Fitting a two-helix minibinder to a plant BLOC-1-related protein

A long, mostly nonpolar surface with charged residues along its margins poses a problem of fit: a partner has to cover the greasy stretches without crowding them or leaving polar groups stranded. Here that surface is formed by helices of a BLOC-1-related complex subunit 6 C-terminal helix domain-containing protein from flowering plants (Mesangiospermae), and the partner is a 78-residue minibinder. All structures and binding outcomes here are computed predictions, not experimental measurements.

Target sequence: MDHEDQKCHSQDQDKLIEEQDKDSLSASLPMLTDRSGQDNTGERPMPNQTDIVKALEVVERDSVAIAESFTSLFASLRLALSEVTSCSTDHMQCFNDAAGRLQESVLDAATKGNRYINSCLRLNEEMKGMESLATQLKILRRNVDALDSAVNKLVRLP

Starting binder: MDEELKELLEELYEEISESAEVNDKIIDTLKRIEKAAGDGDDDDSEEIKAKAKRIIKIFEAIKKDLEEMMALIEEVLS

Predicted starting complex, target first:
């Protein structure tokens, strides 16, 4: 009973981790927008090169975090798929090999069936992780597009 | 292969493929930023180019992971 409750708790922790990853990324680049919002005075304040450098620092930080998360996701996915593939290929055929051991062979097949189901549930958790990273990547794309717009304005001004 | 597993893997593959497209667009946009900064000779222009190059390498590493995940899923689905 307590072990089953711990498993449910782990699922809730995984969701919390995904929410925290989203919250840690910058949703926008305020250094690029603050200068545009202050252009009420007549001179057209534009993001300067220093503002673009600062924005690139934020994008670099967020990019490193996302890359580390993808590395972890790939490692976890590789292990989960290896288990699913091994279980479905090798251990469905083990029923024939167990003909000489009645009770032990049946229990072994049931145990490997449960491993397969648990590995498939693990793959579903990896899908949730991938969905979170896809969202973070789209946020980062929006920030890179804002940088591109700011750089284009700088080039056009001189 | 179990039909539920197949559907899960196909959904995962689609999400990874869409993220690879977004990743490619980020790389292309960063290359444009690097090129635009290359027209300047001051210290800020060199720093913009250097940061853009580092960030491009980070997204190339992400692209490699995305491609390897797609290849792994394709092998399982085959």
């Amino acid at each position: 009973m307590d072990h089953e409750d711990q498993k449910c708790h782990s699922q809730d922790q995984d969701k919390l981790i995904e929410e925290q990853d989203k919250d840690s990324l910058s949703a926008s680049l305020p250094m690029l927008t603050d200068r545009s919002g202050q252009d009420n005075t007549g001179e057209r304040p534009m993001p300067n090169q220093t503002d673009i450098v600062k924005a690139l620092e934020v994008v670099e930080r967020d990019s490193v975090a996302i890359a580390e998360s993808f590395t972890s996701l790939f490692a976890s996915l590789r292990l989960a798929l290896s288990e699913v593939t091994s279980c479905s290929t090798d251990h469905m055929q083990c029923f024939n090999d167990a003909a000489g051991r009645l009770q032990e062979s049946v229990l072994d097949a049931a145990t490997k069936g449960n491993r397969y189901i648990n590995s498939c549930l693990r793959l579903n958790e990896e899908m949730k992780g991938m969905e979170s990273l896809a969202t973070q990547l789209k946020i980062l794309r929006r920030n890179v597009d804002a940088l591109d717009s700011a750089v284009n304005k700088l080039v056009r001004l001189p | 292969m179990d039909e539920e597993l197949k559907e899960l893997l196909e959904e995962l593959y689609e999400e990874i493929s869409e993220s690879a497209e977004v990743n490619d667009k980020i790389i292309d946009t960063l290359k444009r930023i690097e090129k635009a900064a290359g027209d300047g000779d001051d210290d800020d222009s060199e720093e913009i180019k250097a940061k853009a190059k580092r960030i491009i390498k980070i997204f190339e590493a992400i692209k490699k992971d995305l491609e390897e995940m797609m290849a792994l899923i394709e092998e399982v689905l085959s």

Each candidate is made from, and compared with, the best design so far, called the parent. Swapped residues always belong to the binder, and the residues they contact belong to the target.

The first candidate is E15→I + D65→N. On helix 1, E15 lies against target M130 and A134. On helix 2, D65 hydrogen-bonds to target T71, including its backbone. The takeaway for this pair is that predicted binding deteriorates. I15 keeps M130 and trades A134 for E131, while N65 loses the hydrogen bonds and only grazes the surface. The missing polar anchor is a plausible cause, but either swap could contribute.

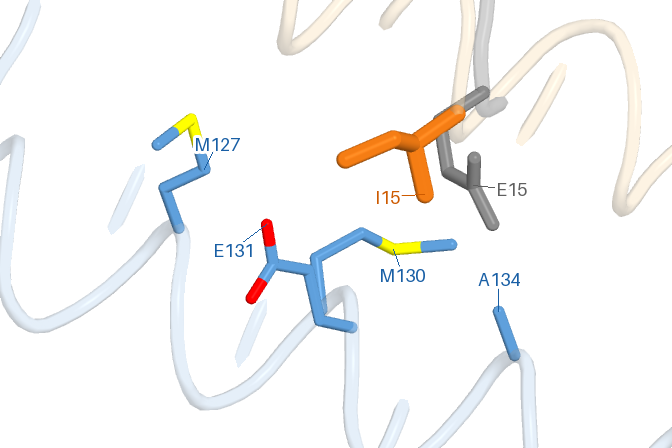
E15→I beside target M130, E131 and A134, with the old side chain in gray, the new one in orange and target residues in blue. Each close-up shows one of several predicted models, with close polar atoms joined by dashes; some don't hold up in repeat predictions, and the text doesn't count them.

In D2→E + I48→V, D2 starts out just brushing target Y116, while I48 on helix 2 nestles among Q49, I52, V53 and L56. Introduce both and the result is a decline in modelled binding. The longer E2 reaches Y116, but V48 lets go of Q49 and V53, and binder D44 loses its hydrogen bond to target T50. Valine may be too small for this patch.

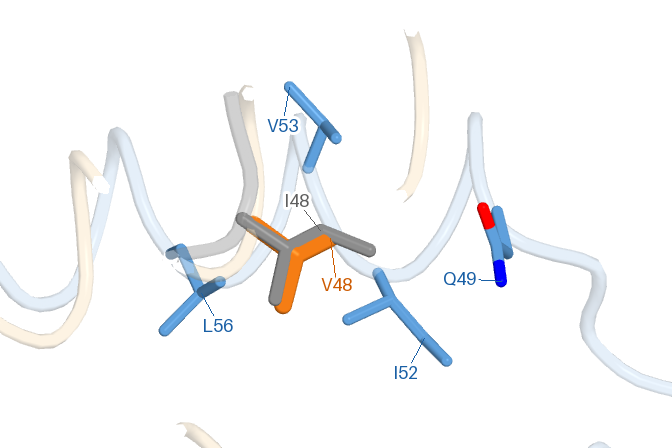
I48→V among target Q49, I52, V53 and L56.

D65→H changes only the aspartate that hydrogen-bonds to target T71. The swap is predicted to compromise affinity. Histidine rests against T71 and keeps a hydrogen bond, but the bond to the backbone disappears, as it does with asparagine. Aspartate's compact carboxylate seems to suit that geometry better than either replacement.

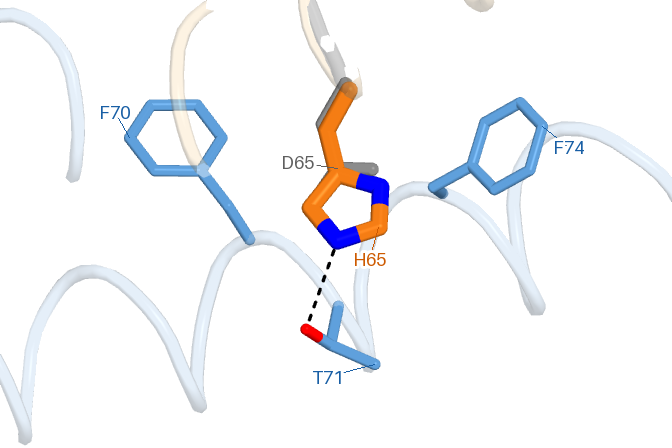
D65→H near target F70, T71 and F74.

Next comes I33→R + E47→I. I33, late in helix 1, covers target L147, D148 and V151, and E47 on helix 2 touches V53 near the like-charged E57. This candidate gives a predicted affinity loss. R33 gains a salt bridge to D148 and a hydrogen bond to N152 but leaves L147. I47 keeps V53 and removes the repulsion, while binder D44 and S45 lose their hydrogen bonds to the target. The improved charge pairing apparently fails to pay for these losses.

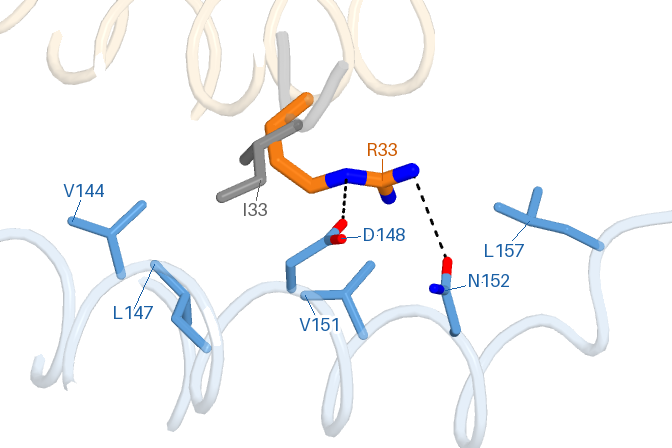
I33→R with target L147, D148, V151 and N152.

E11→W + M69→L alters both helices. E11 leans on target M127, and M69 sits in a hydrophobic cluster of F70, L73, F74 and L77. For this combination, computed binding weakens. W11 adds contact with E131, but L69 holds only F74 and L77, and binder L8, L9 and L12 each lose a leucine partner. The shorter reach of leucine, the bulk of tryptophan, or both may loosen the fit.

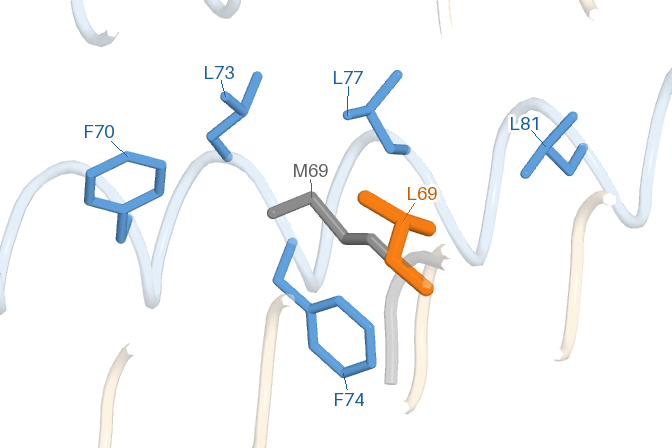
M69→L in the cluster of target F70, L73, F74 and L77.

V22→D + A36→I falls entirely on helix 1. V22 contacts target L137 and R141, and A36 scarcely reaches V151 and V155. Make these swaps and predicted binding improves, so this candidate becomes the parent. D22 forms salt bridges with K138 and R141, and I36 settles against both valines. One swap offers an acid to a basic patch and the other fills a nonpolar gap. Both make chemical sense, though their shares of the gain cannot be separated.

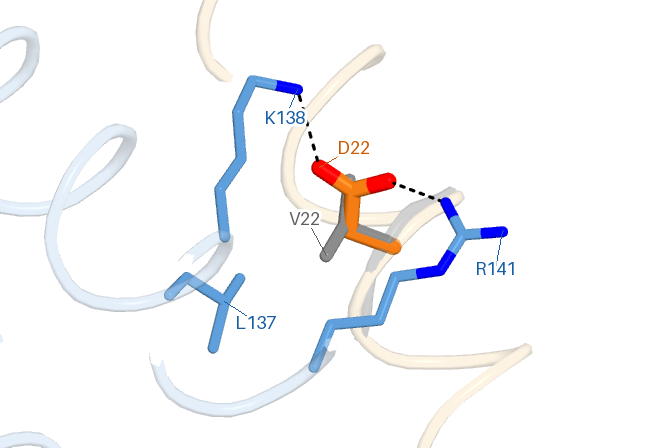
V22→D next to target L137, K138 and R141.

On helix 2 of the new parent, E47→W + E68→K replaces glutamates that touch target V53 and F74, respectively. The pair is predicted to compromise affinity severely. W47 spreads over V53, L56 and E57, while binder K51 comes away from V53 and E57 toward E60. K68 still touches F74. The indole may displace K51, and the lysine may sit poorly in the neighborhood of target R78, but the contacts do not clearly explain so large a drop.

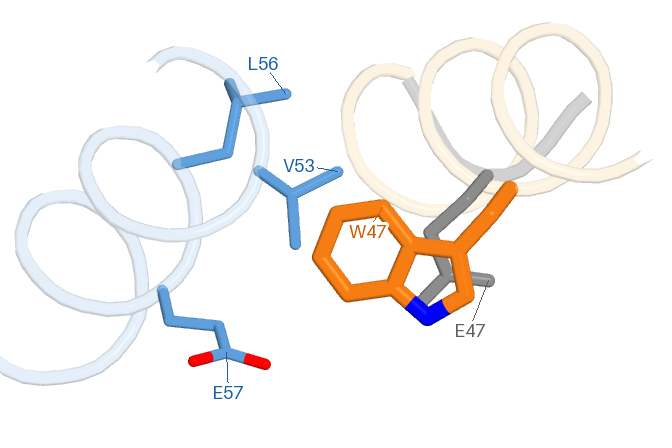
E47→W over target V53, L56 and E57.

E15→I now appears alone, at a position where the parent's glutamate touches target M130, E131 and A134. The result is a loss of predicted affinity. I15 retains M130 and E131 but again misses A134, so this swap carries a cost even with binder D65 intact. Glutamate's longer, flexible side chain probably spans the surface better than a branched one.

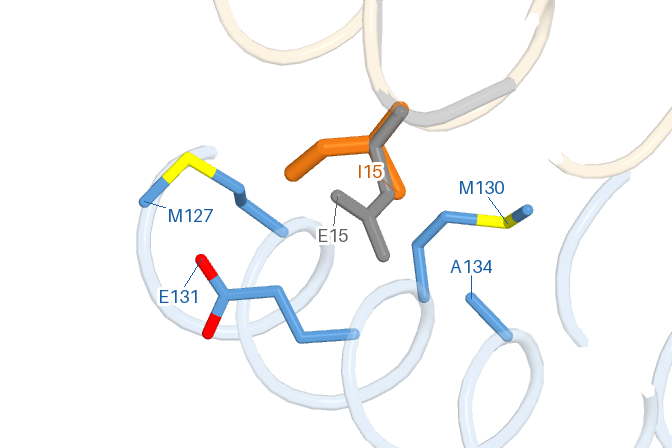
E15→I alone, with target M130, E131 and A134.

In E11→D + S19→D, both on helix 1, E11 begins against target M127 and near the like-charged E131, while S19 only skims M130, A134 and L137. The takeaway here is that modelled binding deteriorates. The shortened D11 nearly loses M127, and D19 presses against all the residues that serine skimmed. That added contact puts a carboxylate on nonpolar surface, where shedding its water is likely to be costly, although the swaps are not tested apart.

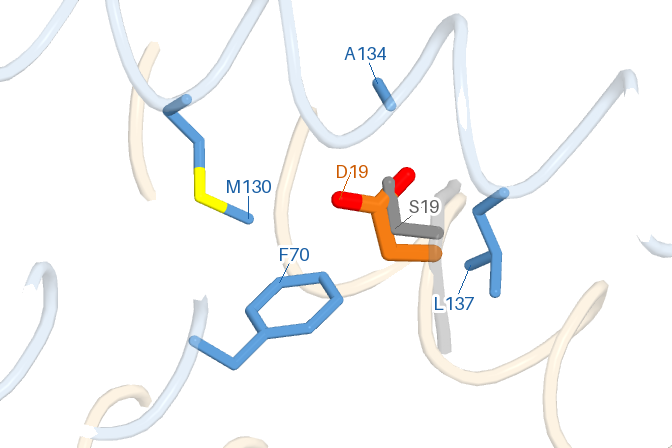
S19→D facing target M130, A134 and L137.

L9→N changes a helix 1 leucine that bridges target L81 and L123. Introduce it and computed binding declines steeply. N9 makes only faint contact with either leucine, and no other contact changes. This points to a key hydrophobic anchor, with a polar amide unable to seal the space between the two target helices.

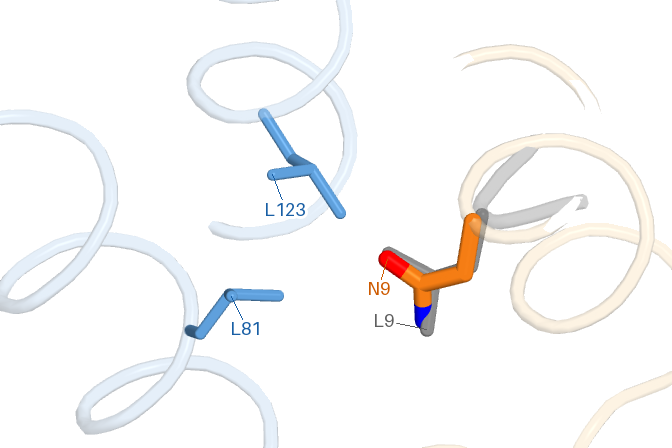
L9→N between target L81 and L123.

Its neighbor is the subject of L8→M, where the parent's leucine rests on target L123 and M127. The swap lowers predicted affinity. M8 keeps both partners and adds N124, while binder E11 slips off M127. The contacts offer little explanation, though leucine's shape may simply fit better than a more flexible chain.

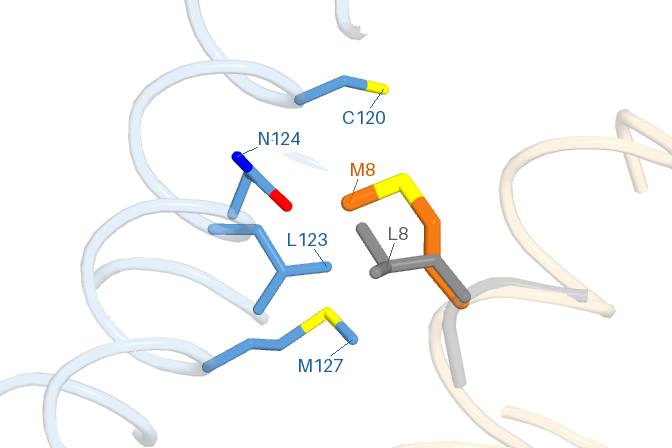
L8→M beside target L123, N124 and M127.

L8→T puts a small polar residue in place of the same leucine over target L123 and M127. The predicted outcome is an affinity loss. T8 hardly reaches L123, N124 or M127. Taken with the methionine result, this suggests that the position needs both nonpolar bulk and a suitable shape.

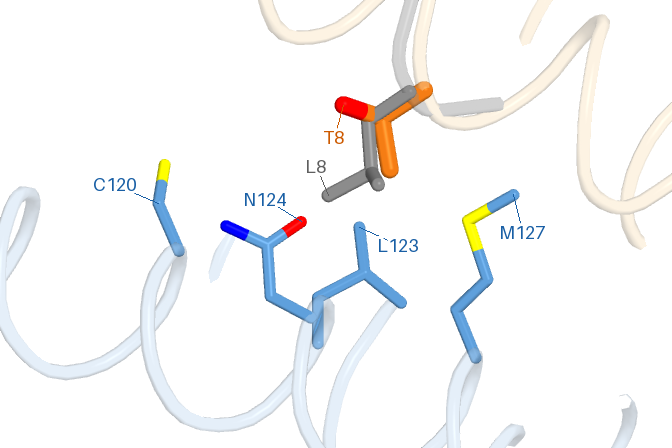
L8→T beside target L123, N124 and M127.

Farther along helix 1, L30→V shortens a side chain that meets target V144. In the model, binding deteriorates. V30 is left at the edge of contact, and binder K51 loses its salt bridge to target E57, although binder A37 gains contacts with target Q49 and V151. Leucine's extra reach probably matters, and valine is also less favorable in a helix.

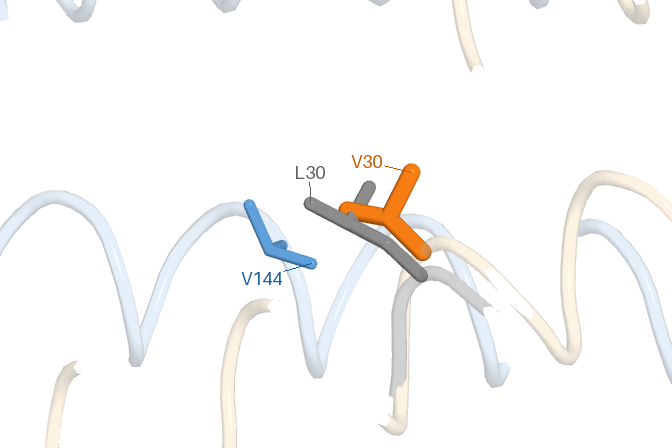
L30→V opposite target V144.

D42→H + M69→E combines a loop position that grazes target Q49 with the methionine lodged among F70, L73, F74 and L77. With these swaps comes a decline in predicted binding. H42 stays just as peripheral. E69 forms a salt bridge with R78 but keeps only F74 from the cluster. Both replacements tried at position 69 give up F70 and L73, which hints that methionine's nonpolar reach is valuable, though each comes with a second swap.

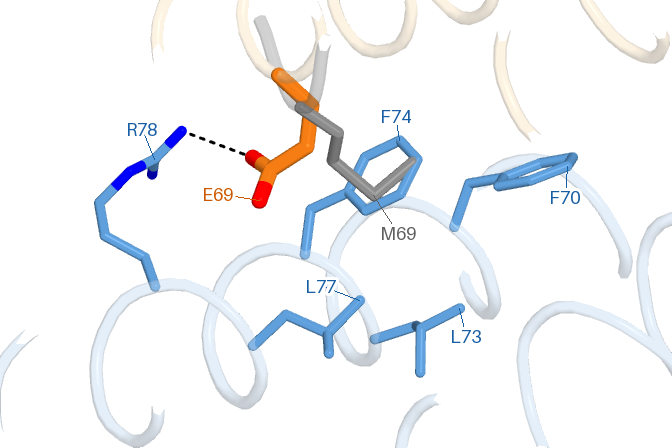
M69→E with target F70, L73, F74, L77 and R78.

L5→I, near the start of helix 1, exchanges a leucine that touches target V84 for its isomer. The swap boosts predicted affinity and is carried forward into a new parent. I5 contacts Y116 and L123 instead of V84, while binder L8 gives up target M127. Since size and polarity are essentially unchanged, the likely reason is shape, with branching nearer the backbone placing the side chain more snugly against Y116 and L123.

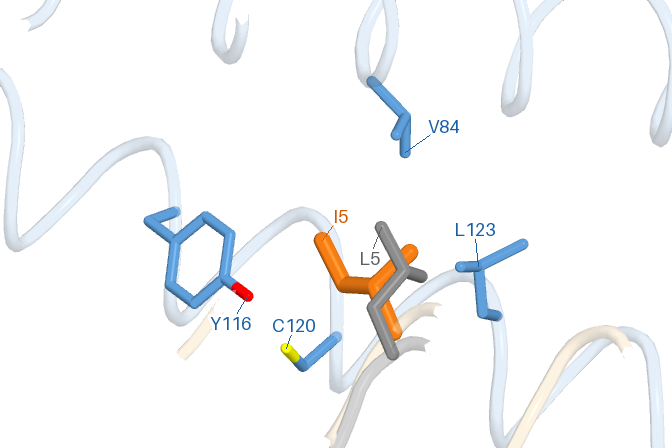
L5→I among target V84, Y116 and L123.

In I16→W + E47→L, I16 on helix 1 touches target M130, and E47 touches V53 close to the like-charged E57. This candidate shows a large predicted affinity loss. W16 extends to F74 and L77, and L47 keeps V53 without the repulsion. However, binder I5 and L9 both lose target L123, and binder D22 loses its salt bridge to K138. The indole may wedge helix 1 away from its seat, though the swap at 47 could share the blame.

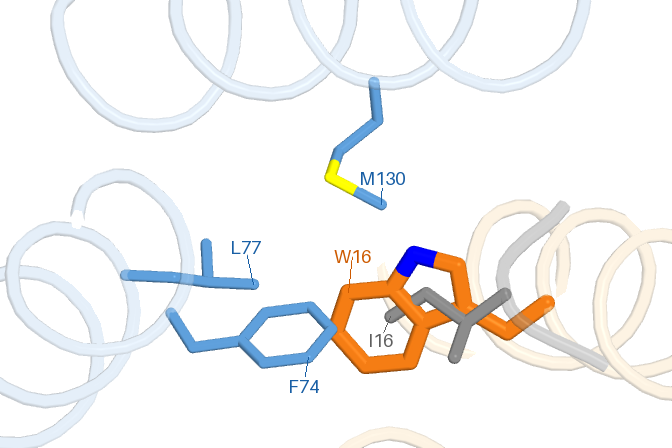
I16→W with target F74, L77 and M130.

The best design overall carries L5→I + V22→D + A36→I. Its interface is modelled with confidence, and its predicted binding is far better than that of the starting design.

Final binder: MDEEIKELLEELYEEISESAEDNDKIIDTLKRIEKIAGDGDDDDSEEIKAKAKRIIKIFEAIKKDLEEMMALIEEVLS

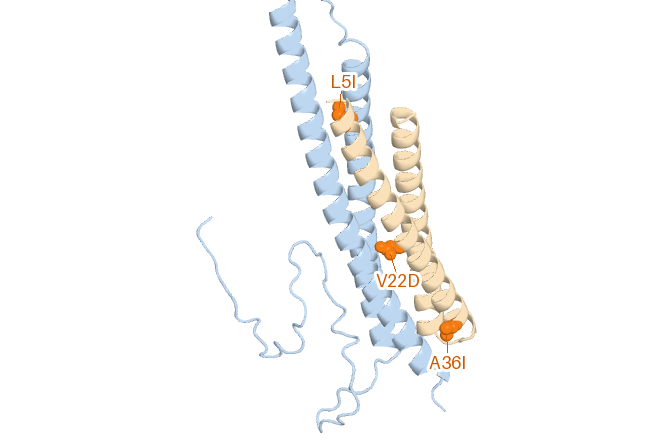
The final complex, with the target in pale blue, the binder in pale orange and the side chains that differ from the start as orange spheres.

Against this target, the predictions favor a long run of well-fitted aliphatic side chains. On binder helix 1, that means isoleucine at 5 and leucines at 8 and 9 around target L123, and leucine at 30 against V144. Less directly, they support isoleucines at 33 and 36 along the target's L147 to V155 stretch. On helix 2, paired swaps suggest keeping I48 against target I52, V53 and L56, and M69 in the cluster around F70 and F74.

The favored polar residues are binder E15 lying across target M130 and A134, D65 hydrogen-bonded to T71 and, as part of a pair of swaps, D22 facing K138 and R141. The predictions argue against shortening the hydrophobic anchors or making them polar, above all at binder L9, and against trading their nonpolar contacts for a salt bridge. Every candidate that adds a tryptophan or replaces binder E47 also fares worse, though always with another swap present. A new contact appears to help only when it leaves the surrounding fit largely intact.